Designing a nanobody against a SusE domain-containing protein

The surface covered by this nanobody was a set of beta strands and their adjoining loops, where hydrophobic side chains lay among polar and charged ones and one strand offered its backbone for hydrogen bonding. It belonged to a SusE outer membrane protein domain-containing protein from Flavobacteriia. All structures and outcomes here came from computational prediction, and none was measured in a laboratory.

Target sequence: MSKYNYTLFLLLFLIISCQEIINEENISNDTIQLLAPTNDAILATKQKISFNWEFLSGATNYQLQIATPNFAAANQIVLDTLIGGNDFAVDSLAAKSYEWRVKGFNSAFETAYTSNAFSVE

Starting nanobody: QVQLQESGGGLVQAGGSLRLSCAASGSFVELFVMGWYRQAPGKEREFVAGISRDGFTDYADSVKGRFTISRDNAKNTVYLQMNSLKPEDTAVYYCAVFPYVRLLGDLEPYLENGYWGQGTQVTVSS

Computed backbone of the complex, before any changes:
Amino acid sequence: MSKYNYTLFLLLFLIISCQEIINEENISNDTIQLLAPTNDAILATKQKISFNWEFLSGATNYQLQIATPNFAAANQIVLDTLIGGNDFAVDSLAAKSYEWRVKGFNSAFETAYTSNAFSVE
Amino acid sequence: QVQLQESGGGLVQAGGSLRLSCAASGSFVELFVMGWYRQAPGKEREFVAGISRDGFTDYADSVKGRFTISRDNAKNTVYLQMNSLKPEDTAVYYCAVFPYVRLLGDLEPYLENGYWGQGTQVTVSS
């Protein structure tokens, strides 16, 4: 059996694997629509905070991040989580300025982050 | 299924350096927070360093300025560069990856949600 037959079988195996990735919906130009907290929202201390965004067709998961005071000047990432749904809640946050952001993913593509600022007082 | 493979442990003299590596595989692991924990004999497992996909880092106070965490997102591999090693750094070092990290004041993830490697021994002789 020639060494070229082994190489051909390897190439066929790789081609089959790549075809499944190519069939994912290309969401890279889509935008996540954030719902709550709205941009520049002011929230009370010692209360539950719910983060919500619209479902994006073609996304299988989302990444939610929270930073203080914001991602550009962050001295702390408060939360970084991968979520299968389109909402998440935290018990409470300390009185500070925050930024939250979400991007959507599937096995092949991802969106940009979409961000809102909020504060807790 | 998530798999972690650690490497780079060993025996080194005080003041020396080691570099640990941990390669992760599995669905969506490229999105996970990655980190290093350690456990000395008879002690609780403790946080060493963590890094998000976007490159935000955190360190235990005992290793700040001596250890550097980094990651290669294309290889899903996290590294721990350990410099100026001390005998008290002797421990089994565990790689861990977390699909979520809830922090209300720090980056320390909750242990029950993570995937863990088998550990690699680091021994620092005086």

Residues are numbered sequentially along each chain, without an antibody numbering scheme. At the start, the binder's CDR1 rested against target N61, D80, L82 and F105. In CDR2, R53 and D54 formed salt bridges with target E110 and R101, respectively. CDR3 ran along a target strand, with P99, V101 and L103 making backbone hydrogen bonds to target L82, D80 and V78. Each step was compared with the parent sequence, meaning the best design up to that point.

Step 1 made the CDR3 substitutions P99->S and Y100->N, and the variant was predicted to bind worse. In the parent sequence, P99 paired with the backbone of target L82 while Y100 leaned on target T81. The variant could not be placed reliably, so its contacts were unknown. Losing the rigidity of proline or the bulk of tyrosine may have mattered, and neither substitution was kept.

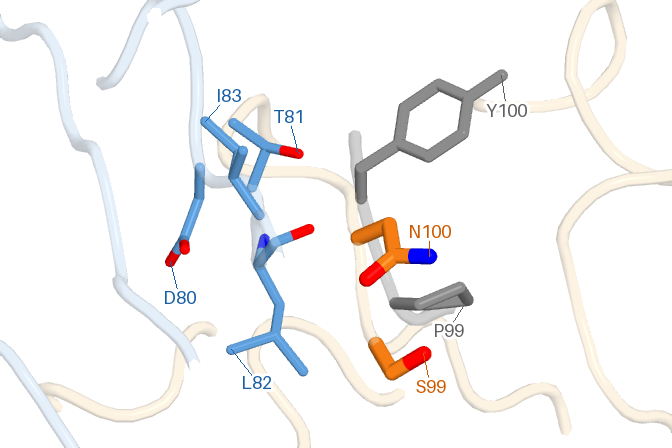
P99->S and Y100->N are laid onto the parent pose beside target D80, T81 and L82, with old side chains gray, new ones orange and target residues blue. Each close-up shows one of several predicted models, with close polar atoms joined by dashes; only those that persist from model to model count as bonds in the text.

Step 2 combined L103->N and E108->D in CDR3, and predicted affinity was higher. N103 preserved the backbone bond to target V78 and added a hydrogen bond to target Q76, something a leucine side chain cannot make. Binder position 108 had no lasting contact with either acid in place. The new bond was therefore the likelier cause, although it was not tested alone. Both substitutions entered the parent sequence.

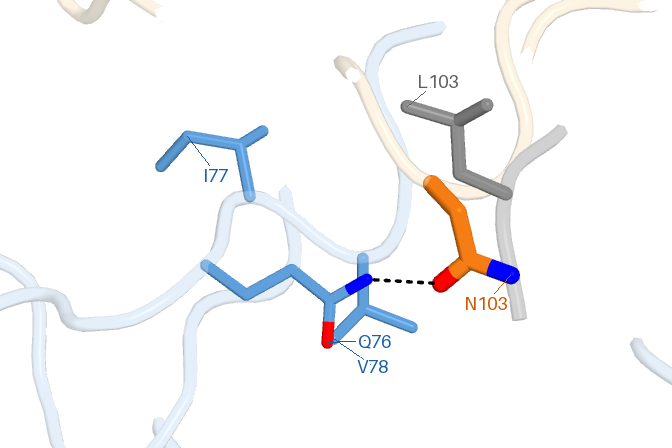
L103->N is shown with target Q76, I77 and V78.

In step 3, R53->K in CDR2 greatly reduced predicted binding. R53 had lain against target F105 and formed a salt bridge with target E110, despite the nearby positive charge of target K103. Lysine kept the charge but gave no dependable binding position. This suggested that the reach or flat guanidinium group of arginine mattered too, and R53 stayed.

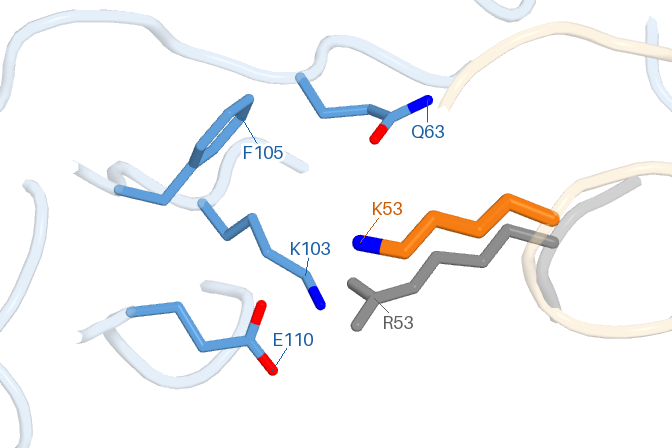
R53->K is shown among target Q63, K103, F105 and E110.

Step 4 tried Y100->L with V101->I, a pair predicted to be strongly deleterious. Y100 by now touched target L79, T81 and F88, while V101 bonded to target D80 through its backbone. The variant's placement was uncertain. Both new residues were hydrophobic, so their shapes may have suited the strand pairing poorly, but their effects could not be separated. The pair was discarded.

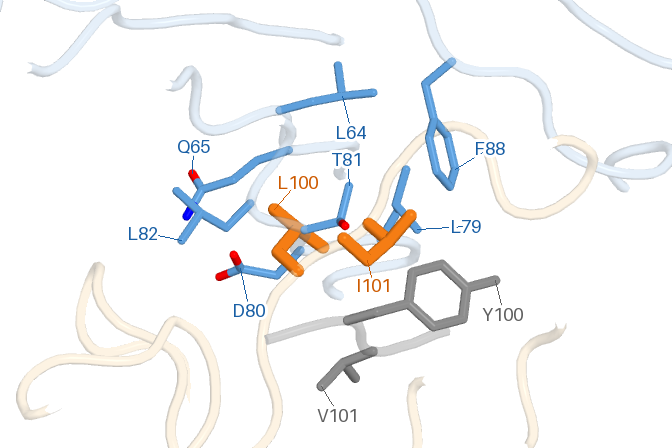
Y100->L and V101->I are overlaid on the parent pose near target L79, D80, T81 and F88.

Step 5 introduced R53->Y, and predicted affinity was far lower. A ring might in principle have replaced arginine against target F105, but tyrosine had no positive charge for target E110, and no convincing complex emerged. Together with the lysine result, this implied that the site favored arginine's combination of charge and shape. R53 was again retained.

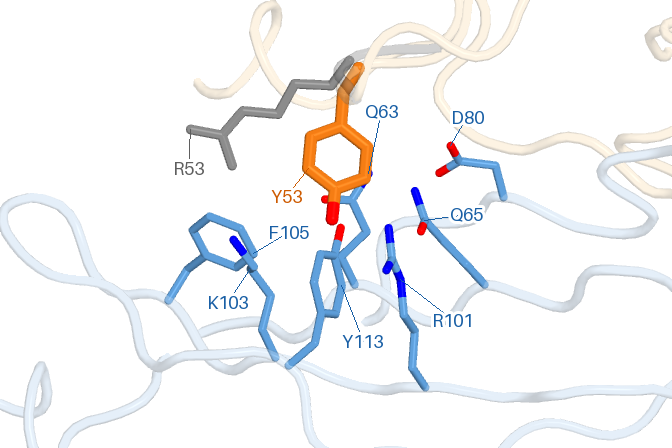
R53->Y is superimposed on the parent pose near target Q63, K103, F105 and Y113.

Step 6 brought together S52->R, Y100->E and R102->N, and the result was far inferior by the score. S52 had grazed target D80, Y100 had covered target L79, T81 and F88, and R102 had hydrogen bonded to the backbone of target S92. No trustworthy contacts could be read from the variant. Crowding at position 52 or a new charge beside a hydrophobic patch were possible explanations. All three substitutions were dropped.

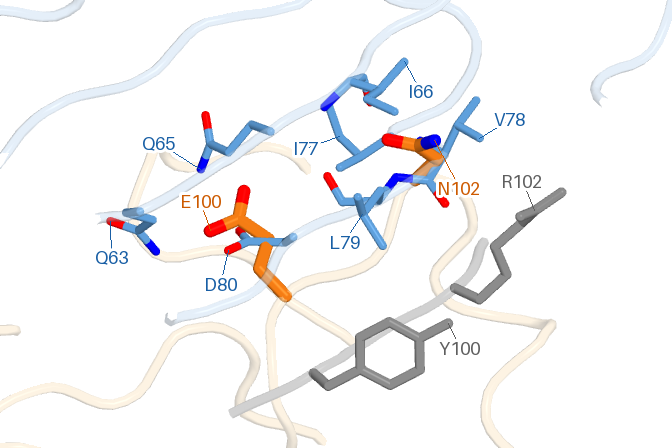
Y100->E and R102->N are laid onto the parent pose near target I77, V78, L79 and D80.

With S52->N in step 7, the nanobody was predicted to bind better. Where serine had only brushed target D80, asparagine made a hydrogen bond to it. The somewhat longer side chain probably brought a donor within reach of the acid. Because this substitution came alone, the gain could be assigned to it, and N52 was carried forward.

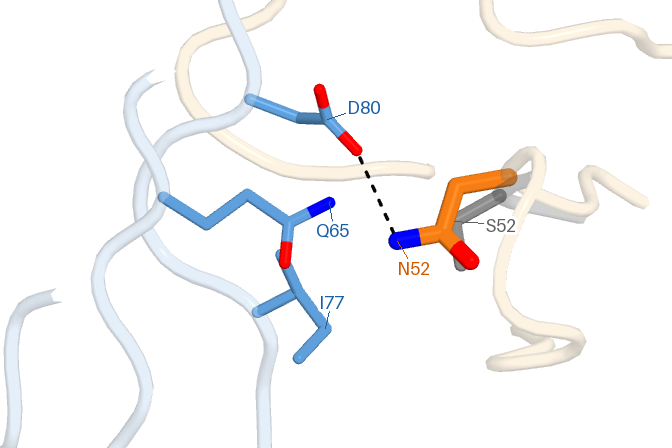
S52->N is shown with target Q65, I77 and D80.

Step 8 made L31->F, Y100->S and R102->Y, and predicted binding improved. In CDR1, F31 kept leucine's backbone hydrogen bond to target Q63 and its packing against target L82 and F105, and also pressed on target Q63 and E110. S100 gave up target L79 and F88 but remained against T81, now with a hydrogen bond. Y102 settled onto L79 and F88, whereas arginine had only skimmed the target. Binder F28 also gained contact with target N106.

The hydrophobic patch had thus passed from one tyrosine to another, which may explain why Y100 could be replaced here when earlier variants lacking it had fared poorly. No single substitution could be credited, and all three joined the parent sequence.

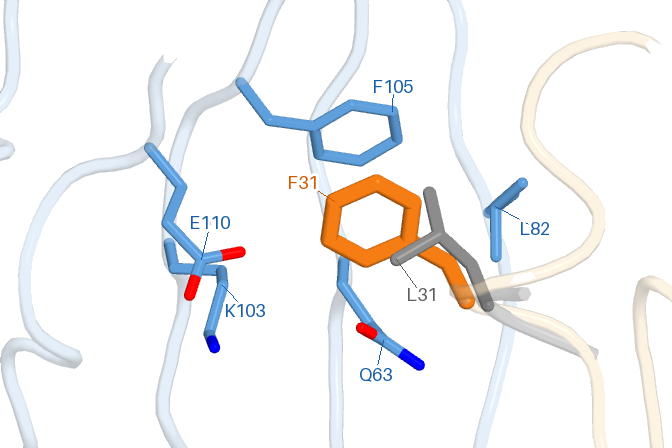
L31->F is shown against target Q63, L82, F105 and E110.

Step 9, E30->R in CDR1, was predicted to be beneficial. Glutamate had made no persistent contact, while arginine hydrogen bonded to the backbone of target N106 and S107. Loops often expose carbonyl oxygens, and a long side chain rich in donors plausibly suited these better than an acid did. R30 was kept.

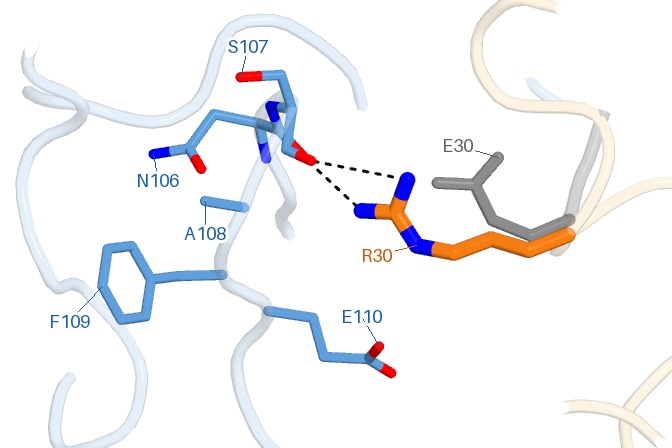
E30->R is shown beside the target loop from N106 to E110.

Step 10 altered CDR3 with V101->R, N103->K and L104->I, and the variant was predicted to bind much worse. Binder position 101 kept its backbone bond to target D80. The new lysine paired with the backbone of target V78 but lacked asparagine's hydrogen bond to target Q76. L104 had both packed against target I77 and bonded to its backbone, and I104 did neither. Binder D54 also lost its packing against target Y113. The end of the paired segment appeared to have loosened, though the cause was not isolated, and the parent sequence stood.

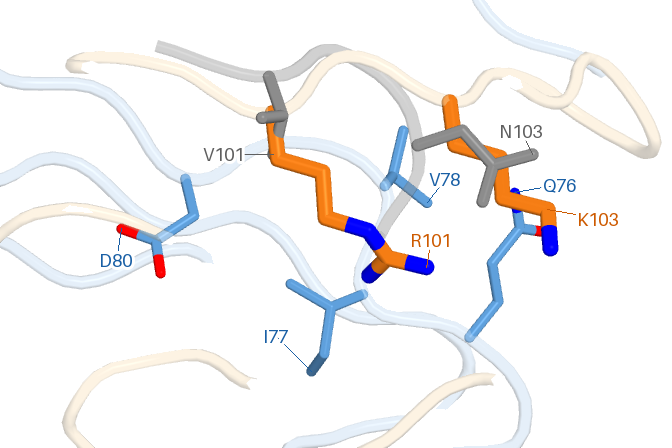
V101->R and N103->K are shown along target Q76, I77, V78 and D80.

In step 11, F98->A, P109->K and L111->G left predicted binding essentially unchanged. None of these CDR3 positions engaged the target consistently before or after, which probably explained why such different side chains were tolerated. The substitutions were not adopted.

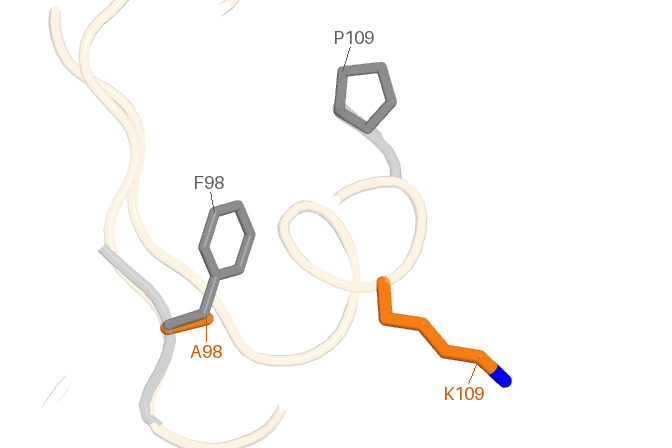
F98->A and P109->K are shown with no target residue near enough to draw.

Step 12 combined F31->L, F32->Y and D54->N, and predicted affinity fell sharply. L31 lost the ring's additional packing against target Q63 and E110, while Y32 rested on target L82 as phenylalanine had. N54 kept the hydrogen bonds to target Q65 and Y113, but lost the salt bridge to target R101 and the packing against Y113. Binder R30 traded its bond to target S107 for a salt bridge with target E110. The missing ring and the missing charge were both plausible causes, and the set was rejected.

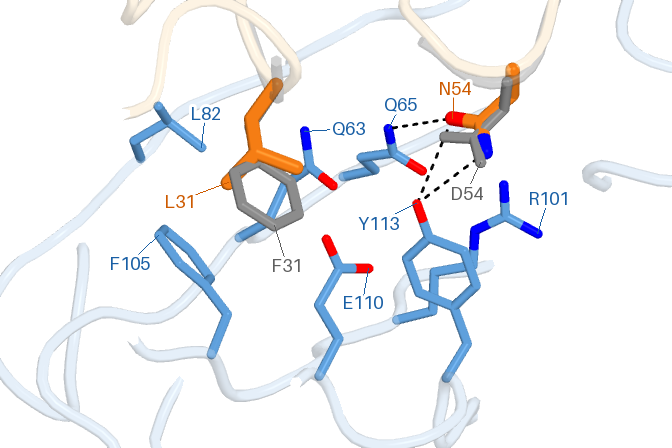
F31->L and D54->N are shown with target Q63, Q65, R101, F105, E110 and Y113.

Step 13 tested F32->Y alone, and it was predicted to be neutral. Either ring lay against target L82, and the hydroxyl added no contact. This pointed to position 31, position 54 or both as the source of the previous loss. The parent sequence kept F32.

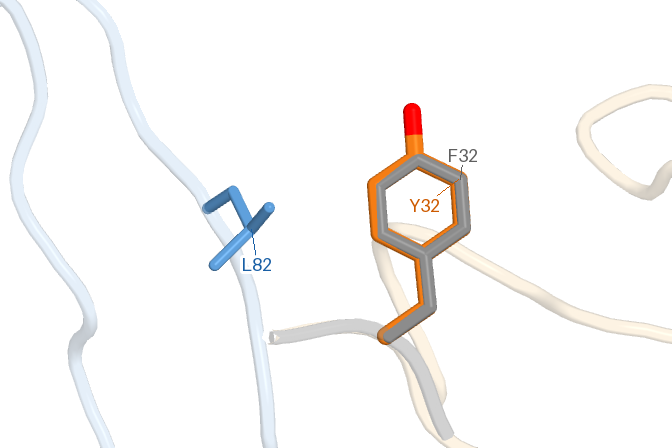
F32->Y is shown next to target L82.

After F28->Y in step 14, predicted affinity was about the same. Tyrosine maintained the packing against target N61, F105 and N106, touched target S107 and hydrogen bonded to target T60. The added contacts did not explain the lack of gain, although a surface hydrogen bond often merely replaces one with water. F28 remained.

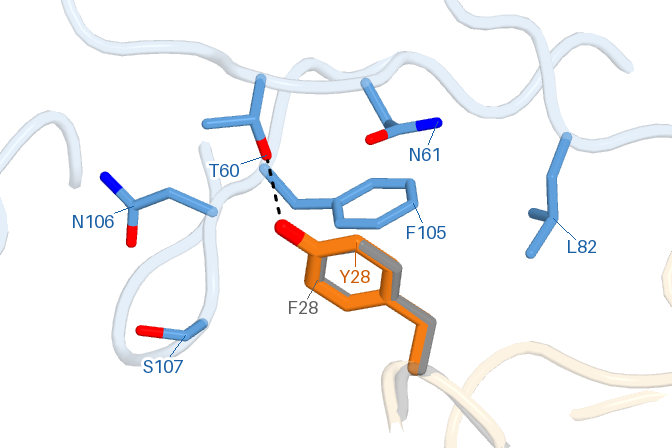
F28->Y is shown among target T60, N61, F105, N106 and S107.

Step 15 paired F31->L with F56->A, and predicted binding was greatly reduced. L31 again lacked the packing against target Q63 and E110. In CDR2, F56 had spanned target F71, A74 and I77, whereas alanine reached only I77. Binder R30 also lost its bond to the backbone of target S107. Removing two rings probably left hydrophobic surface uncovered, but the share of each was unknown. Neither substitution was kept.

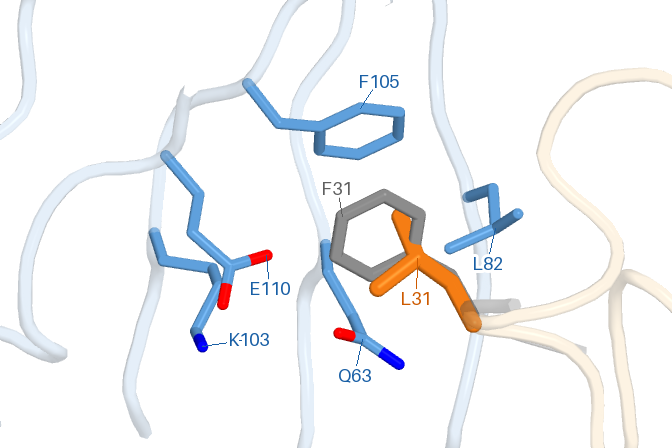
F31->L is shown facing target Q63, L82, F105 and E110.

The best design overall was the parent sequence established in step 9, carrying E30->R, L31->F, S52->N, Y100->S, R102->Y, L103->N and E108->D. It was predicted to bind far better than the starting nanobody, and its interface was modelled with confidence.

Final nanobody: QVQLQESGGGLVQAGGSLRLSCAASGSFVRFFVMGWYRQAPGKEREFVAGINRDGFTDYADSVKGRFTISRDNAKNTVYLQMNSLKPEDTAVYYCAVFPSVYNLGDLDPYLENGYWGQGTQVTVSS

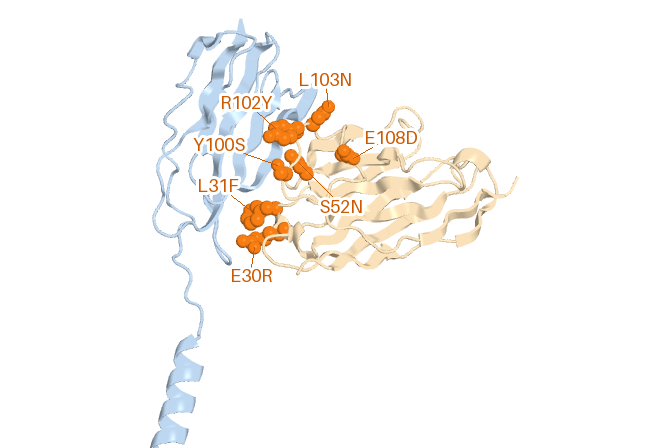
The whole final complex is shown with the target pale blue, the binder pale orange and side chains that differ from the start as orange spheres.

The predictions favored a binder that engaged this target with all three CDRs. In CDR1, that meant aromatic rings at 28, 31 and 32 over the surface around target L82 and F105, with tyrosine tolerated at 28 or 32, and arginine at 30 to reach the target's loop backbone. In CDR2, they favored asparagine at 52 for target D80, arginine at 53 for target E110, aspartate at 54 for target R101, and phenylalanine at 56 against target F71, A74 and I77. In CDR3, they favored backbone pairing through P99, V101 and L104, serine at 100 against target T81, tyrosine at 102 over target L79 and F88, and asparagine at 103 for target Q76.

The preferences at binder positions 30, 52 and 53 were the clearest, because single substitutions established them, whereas those at 31, 54, 56 and in CDR3 were inferred from combinations. The predictions disfavored lysine or tyrosine in place of R53, along with combinations that shrank the rings at 31 and 56, removed the charge at 54, disturbed the strand pairing, or took away Y100 without supplying another ring for its hydrophobic patch.